The target was toxin YoeB from the Patescibacteria group, with this sequence: MIVLPLSFRLEKYLVKRGLKTKHQKQVKLLSQNLRHPGLHVERLEPKSLGFYSFRLDRQFRVIFVYLPEENAIQIVDITDHYQK

The starting nanobody, numbered sequentially along its chain, was: QVQLVESGGGSVQAGGSLRLSCAASGTTSDIYAAGWFRQAPGKEREGVAALFRSSDYSYYADSVKGRFTVSLDNAKNTVYLQMNSLKPEDTALYYCAAQVSRSLGIFDPSVYDYWGQGTQVTVSA

Structure prediction before any mutation:
């Protein structure tokens, strides 16, 4: 499973917050095993759109979507909270 | 405050193409997601295509996948909808919309805070 590269905006977001190394670690775990216990993957509302999150640290989560045709993950957002 | 202005609508025969533009102005730095909705006479407004400003990935209604492409030009604060292989059922009033509420409900019109006036697209057989 491939995790697609971050957008420039999301990369800047991580750098500004000192989260780049932690994000790289979590993405490696994600690409190997979606169910790794350190990720705490959750399916998000609305469930019909197929959004998930994984834990980056105690404050931040990464929102992503699975692309079945590419067998890939696209990261959509990185946030310390989100609204449905 | 955000203002959205659509352009590029018109009449075209089936199989043709149109490109819609949506220029955003005002406090555009707060925009989380933008998208295109459409409403045909007698039908409810439906999501067509949308994108999150922070990512490079776009989302499409099943009825337009492979025919329509949404894109963002950050320098111009403009969202485009390239519509190819148009069909008579694509005839509708097309609206650009933007949200600042950070909702994942990208095809739910109720989460969008700002709307354009709409641009008419008419596809004849």
């Amino acid at each position: 499973m491939i995790v697609l590269p971050l957008s420039f905006r999301l990369e800047k977001y991580l750098v500004k917050r000192g989260l780049k190394t932690k994000h790289q670690k979590q993405v490696k775990l994600l690409s190997q095993n979606l169910r790794h216990p350190g990720l705490h993957v959750e399916r998000l509302e609305p469930k019909s759109l197929g959004f998930y999150s994984f834990r980056l640290d105690r404050q931040f989560r990464v929102i992503f979507v699975y692309l079945p045709e590419e067998n890939a993950i696209q990261i959509v957002d990185i946030t310390d909270h989100y609204q449905k | 405050q955000v203002q959205l202005v659509e352009s590029g609508g018109g009449s075209v025969q089936a199989g043709g193409s149109l490109r819609l533009s949506c220029a955003a102005s005002g406090t555009t730095s707060d925009i989380y997601a933008a998208g295109w909705f459409r409403q045909a006479p007698g039908k409810e407004r439906e999501g067509v295509a949308a994108l999150f400003r922070s990512s490079d990935y776009s989302y499409y209604a099943d009825s337009v996948k492979g025919r329509f492409t949404v894109s963002l030009d950050n320098a111009k604060n403009t969202v485009y909808l390239q519509m190819n292989s148009l069909k008579p059922e694509d005839t509708a009033l097309y609206y650009c919309a933007a949200q600042v509420s950070r909702s994942l409900g990208i095809f739910d019109p109720s989460v969008y805070d700002y709307w354009g006036q709409g641009t008419q697209v008419t596809v004849s057989a």

All structures and binding effects here are model predictions, and experiments might show something different.

We began in the binder's CDR2, with S54→Y. The serine lay against the target's L10 and hydrogen-bonded with S7 and the backbone of V76. The mutation was predicted to destabilize the complex severely. The model could no longer place the binder with confidence, perhaps because a tyrosine ring was too bulky for a spot where serine sat so near the target's main chain.

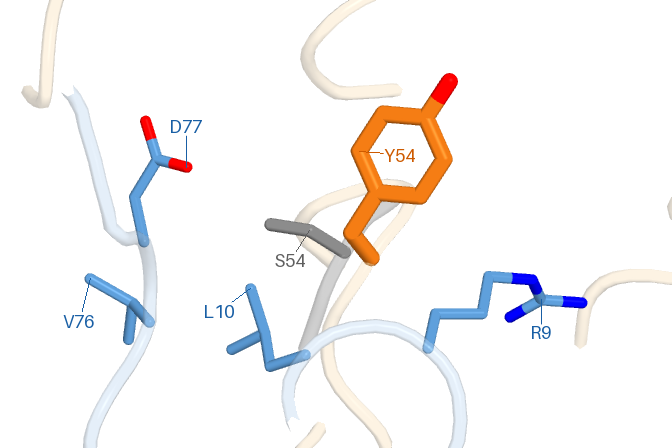
Binder mutation S54→Y near the target's R9, L10, V76 and D77, with the old side chain gray, the new one orange and target residues blue. These views use one predicted model apiece and draw its polar contacts as dashes; the discussion ignores those that don't recur across predictions.

The next candidate was D56→S + L104→I. D56, in CDR2, had no steady partner, while L104, in CDR3, rested on the target's hydrophobic L44, F51 and I63. By the model's reckoning, this was a far weaker binder than the starting design, with no reliable pose. Isoleucine branches closer to the backbone and may have fitted the patch poorly, though the lost aspartate could also have mattered.

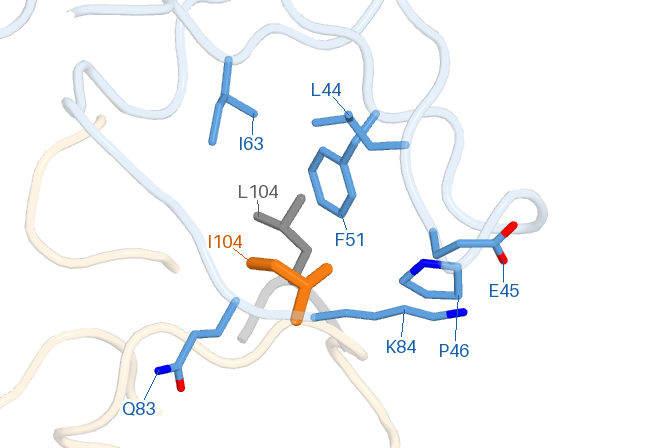
L104→I laid onto the earlier pose, near the target's L44, F51 and I63.

Then came S101→L + L104→T, both in CDR3. S101 only grazed the target's Q83, and L104 covered that same hydrophobic patch. The predicted hold on the target became much looser, and no clear binding mode emerged. A short, polar threonine would be a poor cover for such a surface, but its effect could not be separated from the added bulk at 101.

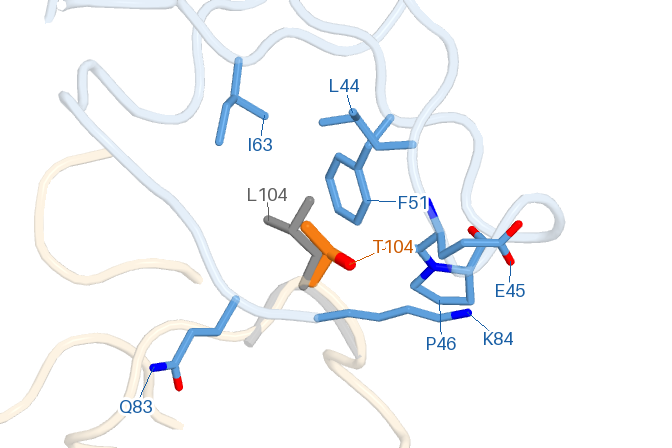
L104→T laid onto the earlier pose, near the target's L44, F51 and I63.

Y59→W + L104→P changed a residue in CDR2 and one in CDR3 that both leaned on the target's F51. The model suggested that this candidate might well bind far less tightly than the starting design. Its placement was uncertain. Proline could have distorted the loop, or tryptophan could have crowded F51.

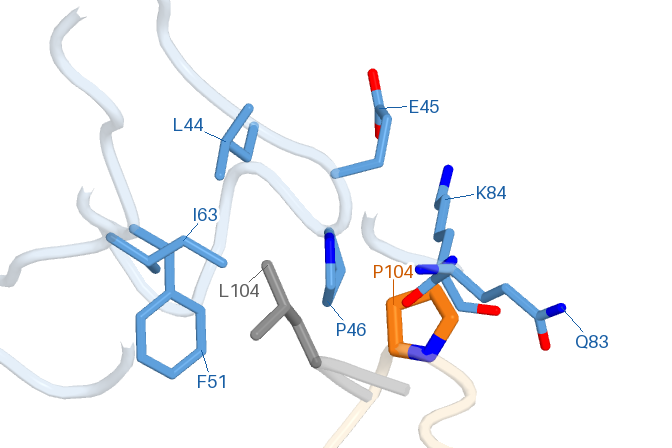
L104→P laid onto the earlier pose, near the target's L44, F51 and I63.

With R102→N we came to a CDR3 arginine that formed a salt bridge with D77, on a strand of the target. Predicted binding deteriorated sharply, and the model settled on no pose. Asparagine is shorter and neutral, so the likely loss was a long, positive side chain near that acid.

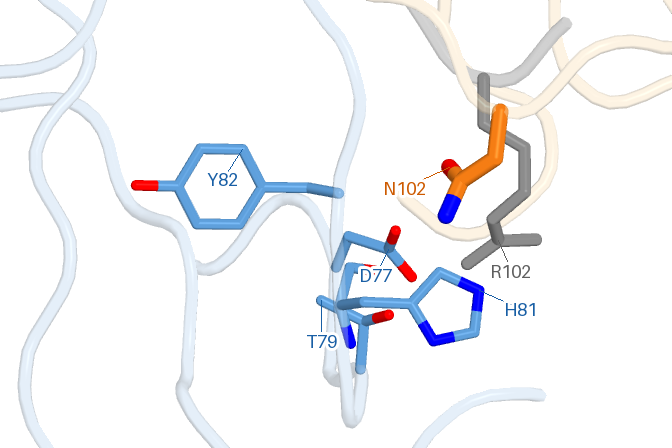
R102→N laid onto the earlier pose, near the target's D77, T79, H81 and Y82.

Back in CDR2, S55→Y replaced a serine that sat against the target's V76. The computed complex was strongly destabilized. Without a trustworthy pose we could only infer why, but as at position 54, there may have been no room for a ring so close to the strand.

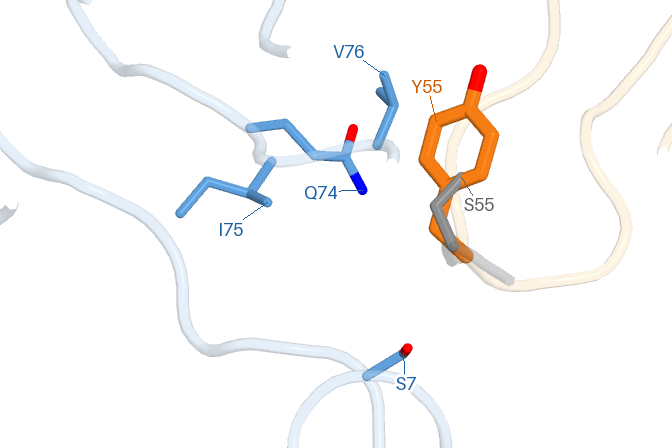
S55→Y near the target's S7, Q74, I75 and V76.

In CDR1, Y32→R replaced a tyrosine that touched and hydrogen-bonded to the target's D77. The model judged this a far stronger binder than the starting design. Arginine kept the contact and made a salt bridge, and pairing the acid with a full positive charge probably drove the gain. The pose shifted too: the binder's F52 reached D77, R102 reached the target's Y13, and Y57 moved from the target's L67 and Q74 toward F51, which L104 left. This became the best design so far.

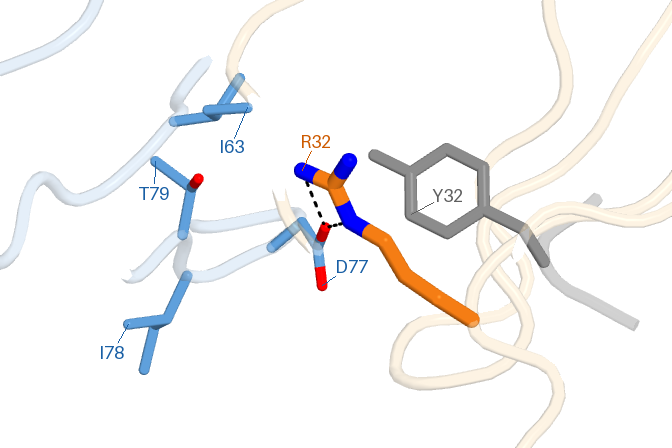
Y32→R near the target's I63, D77, I78 and T79.

From there, R32→Y + Y59→N changed the arginine paired with D77 and a CDR2 tyrosine now resting on the target's L49 and F51. The expected grip was much looser. The pose shifted, Y32 offered only a hydrogen bond in place of the salt bridge, and N59 found no steady partner. The binder's F52 and S54 also lost contact with D77. We had already seen tyrosine do worse at 32, so the cost of N59 itself remained unknown.

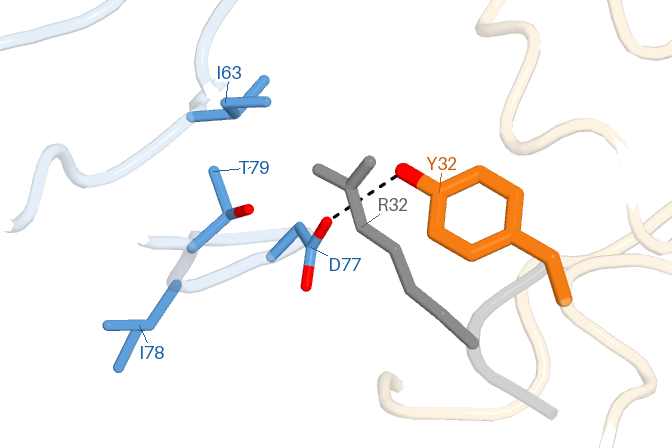
R32→Y near the target's I63, D77, I78 and T79.

In Y59→S + S103→R, the same tyrosine on L49 and F51 changed along with a CDR3 serine that brushed the target's T79, H81 and Q83. This candidate was predicted to bind far less tightly than the best design so far. S59 hardly reached L49, R103 only skimmed Q83, and the binder's L104 came off the target's T79. Losing aromatic cover over a hydrophobic surface was a plausible cause, though R103 may have contributed.

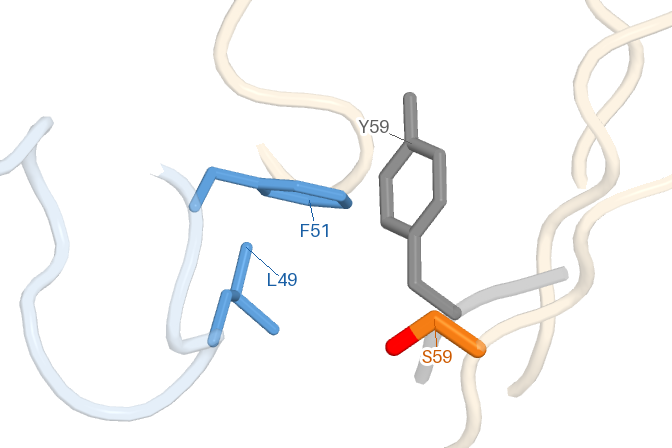
Y59→S near the target's L49 and F51.

F52→L + R53→Q altered neighbours in CDR2. F52 spanned the target's F51, V76 and D77, while R53 hydrogen-bonded through its backbone to the target's R9, despite their like charges. Modelled binding deteriorated greatly. Q53 kept that bond and lay against R9, and the binder's D56 gained a salt bridge there. But L52 touched only V76, and L104 lost the target's T79 and Y82. The lost packing apparently outweighed the friendlier charges.

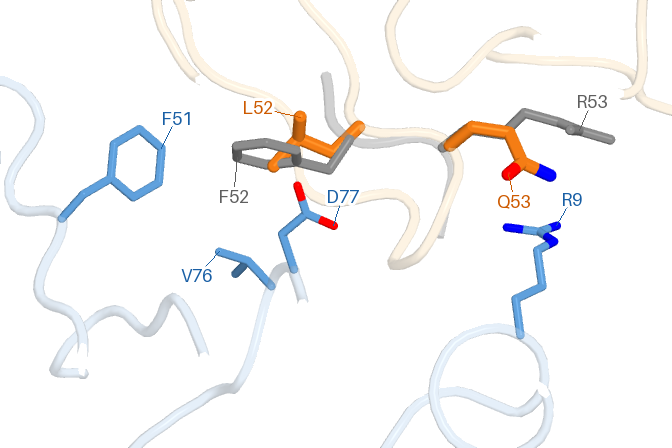
F52→L + R53→Q near the target's R9, F51, V76 and D77.

Next was S55→A + F107→I. S55 touched the target's V76 and hydrogen-bonded to its backbone, and F107, in CDR3, lay on the target's L49. The pair was predicted to destabilize the complex badly, leaving no dependable pose. Alanine has no hydroxyl and isoleucine has no flat ring, and either loss might have been responsible.

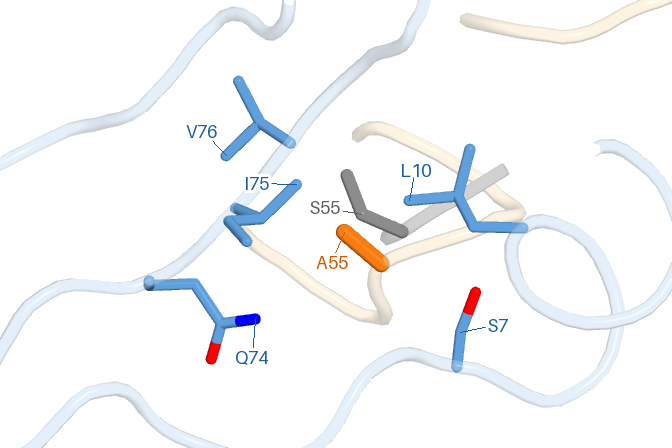
S55→A near the target's S7, L10, Q74, I75 and V76.

L104→M + F107→K stayed within CDR3, where L104 now touched the target's L44, I63, T79 and Y82, and F107 touched L49. In the model's estimate, this was a much weaker binder, and it could not be placed confidently. A charged lysine would suit L49 poorly, and flexible methionine may have fitted less snugly than leucine.

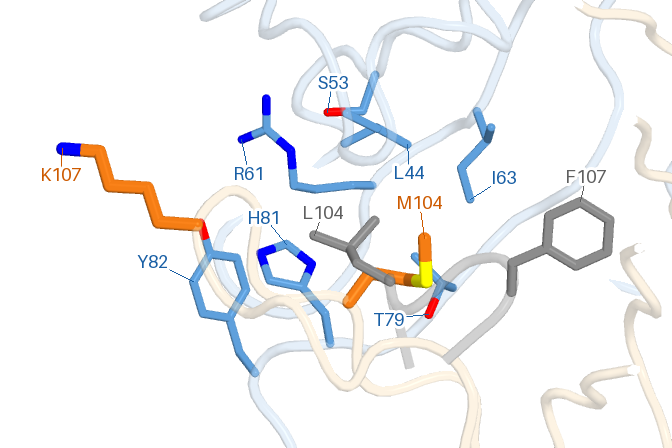
L104→M + F107→K, with target residues including L44, I63, T79 and Y82.

A34→L + R53→V combined a CDR1 alanine that had no steady target contact with the CDR2 arginine beside the target's R9. The predicted hold was tighter. L34 still had no lasting contact, and V53 only grazed R9. In CDR3, S103 gained a backbone hydrogen bond to the target's T79, and L104 gained H81 while losing L44. S54, meanwhile, lost its hydrogen bonds to the target's V76 and D77. Relief of charge repulsion may have helped, although the earlier candidate with Q53 showed that this was no guarantee, and L34 might have acted indirectly. Both mutations were carried forward.

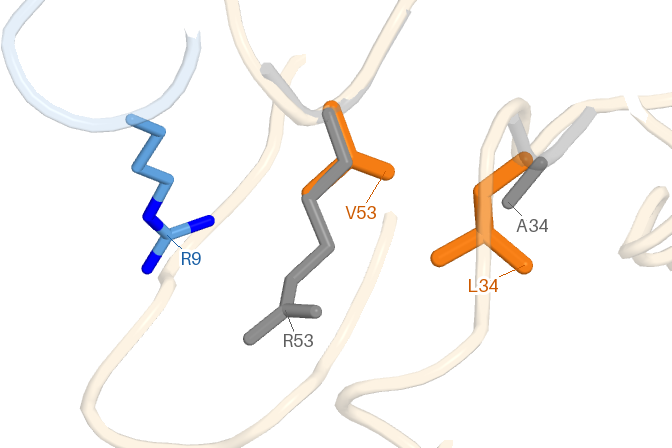
A34→L + R53→V, with the target's R9.

We then came to R32→K + F52→W, at the salt bridge to the target's D77 and the ring spanning F51, V76 and D77. This candidate was expected to bind far less tightly than the best design so far, and it gave no convincing pose. Both swaps looked conservative, but lysine lacks arginine's broad hydrogen-bonding tip, and tryptophan may have been too large.

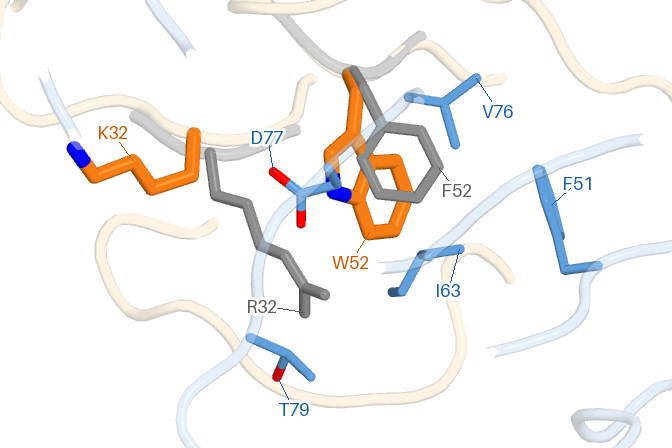
R32→K + F52→W laid onto the earlier pose, near the target's F51, V76 and D77.

F52→V + S55→N changed that ring again, together with the serine bonded to the backbone of the target's V76. Computed binding fell steeply, and the binder's position was unresolved. Valine probably could not span the same surface, and asparagine may have been too big for the serine's place.

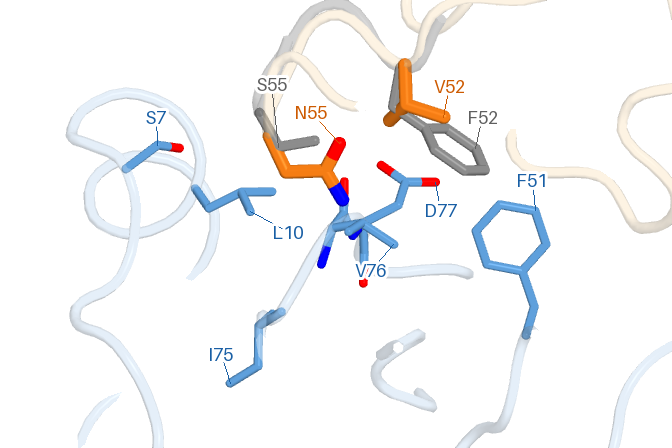
F52→V + S55→N laid onto the earlier pose, near the target's F51, I75, V76 and D77.

R102→K revisited CDR3. By now the arginine touched the target's Y13, formed a salt bridge with D77, and made hydrogen bonds along I78, T79 and D80. The predicted stability of the complex was essentially unchanged. Lysine simply rested on D80, and S103 and L104 lost T79, while L104 picked up the target's I63 and the binder's I106 picked up L44. That repacking, with the retained positive charge, may have compensated, so the salt bridge itself seemed dispensable here. The best design so far kept its arginine.

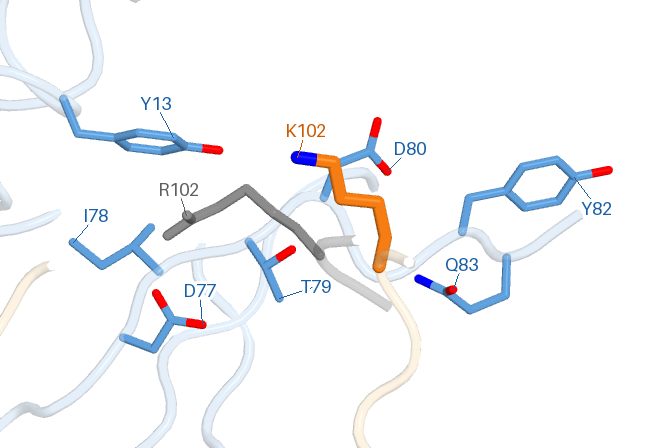
R102→K near the target's Y13, D77, I78, T79 and D80.

Y57→V replaced a CDR2 tyrosine stretched across the target's F51, V65, Q74 and V76. The model rated it a far weaker binder and found no secure pose. Since valine is hydrophobic too, the missing ingredient was probably the reach and area of the ring.

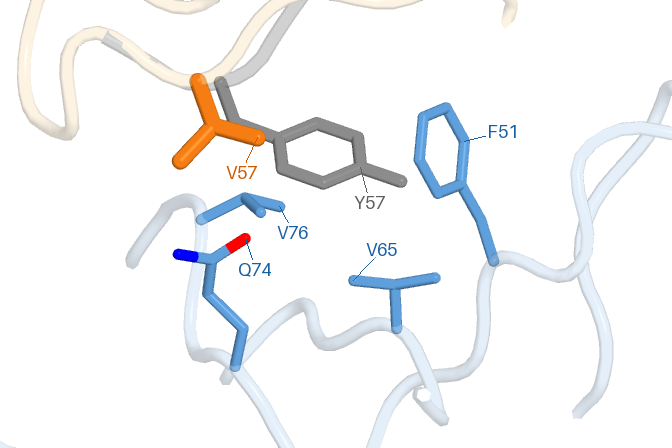
Y57→V near the target's F51, V65, Q74 and V76.

G105→W put a large side chain on a CDR3 glycine that had no steady contact with the target. The modelled grip tightened. Tryptophan lay against Q83 and K84 at the target's C-terminus, probably burying surface that had gone unused. The binder's S101 and S103 engaged the target's H81, and L104 moved from H81 back to L44, although R102 and S103 lost their backbone bonds to T79. This became the best design so far.

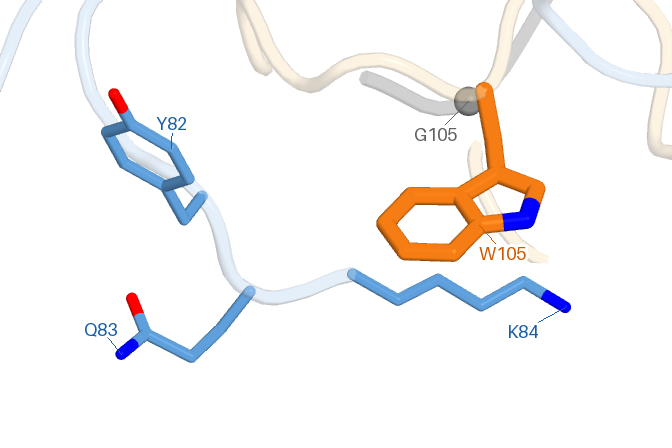
G105→W near the target's Y82, Q83 and K84.

On that background, R102→S changed the arginine that touched the target's Y13, T79 and D80, paired with D77, and bonded to the backbones of I78 and D80. The prediction was that it might well bind less tightly. Serine held on only to T79, with a hydrogen bond. The binder's R32 also lost its packing against D77, and S101 and S103 let go of H81. Together with the asparagine and lysine results, this suggested that position 102 benefited from length and positive charge.

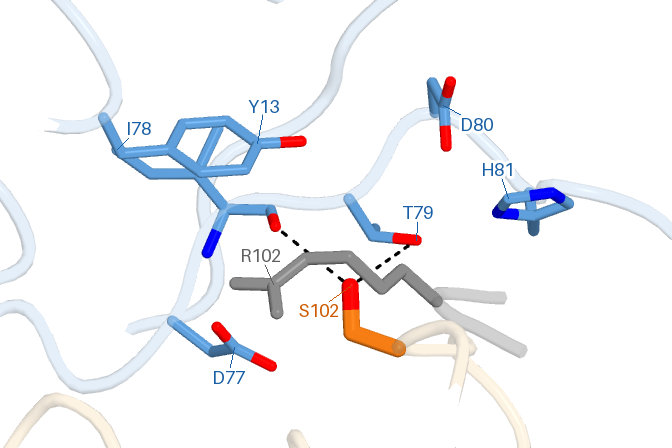
R102→S near the target's Y13, D77, T79, D80 and H81.

The best design overall therefore carried Y32→R + A34→L + R53→V + G105→W. It was predicted to bind far better than the start, with a confidently modelled interface.

Its sequence was: QVQLVESGGGSVQAGGSLRLSCAASGTTSDIRALGWFRQAPGKEREGVAALFVSSDYSYYADSVKGRFTVSLDNAKNTVYLQMNSLKPEDTALYYCAAQVSRSLWIFDPSVYDYWGQGTQVTVSA

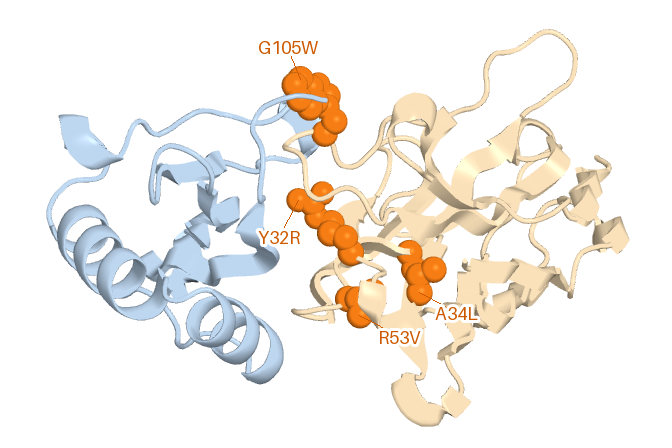
The whole final complex, with the target pale blue, the binder pale orange and side chains that differ from the start shown as orange spheres.

So what did this target want? The predictions favored positive charge around its D77, with arginine at binder position 32 and arginine or lysine at 102. They favored broad aromatic cover of the target's L49, F51, V65 and V76, supplied by the binder's F52, Y57, Y59 and F107. Of those, only Y57 was tested alone. They also favored small serines at 54 and 55, tucked against the target's S7, L10 and V76.

In CDR3, the models favored keeping L104 beside the target's L44, though every replacement came with a second mutation, and adding tryptophan at 105 against Q83 and K84. The binder's D108 also formed a salt bridge with K84, but was never varied. A neutral valine at 53, facing the target's R9, was favored in combination with L34.

What the predictions advised against was bulk at 54 or 55, a short neutral residue at 102, and shrinking the aromatic rings that covered the target's hydrophobic face.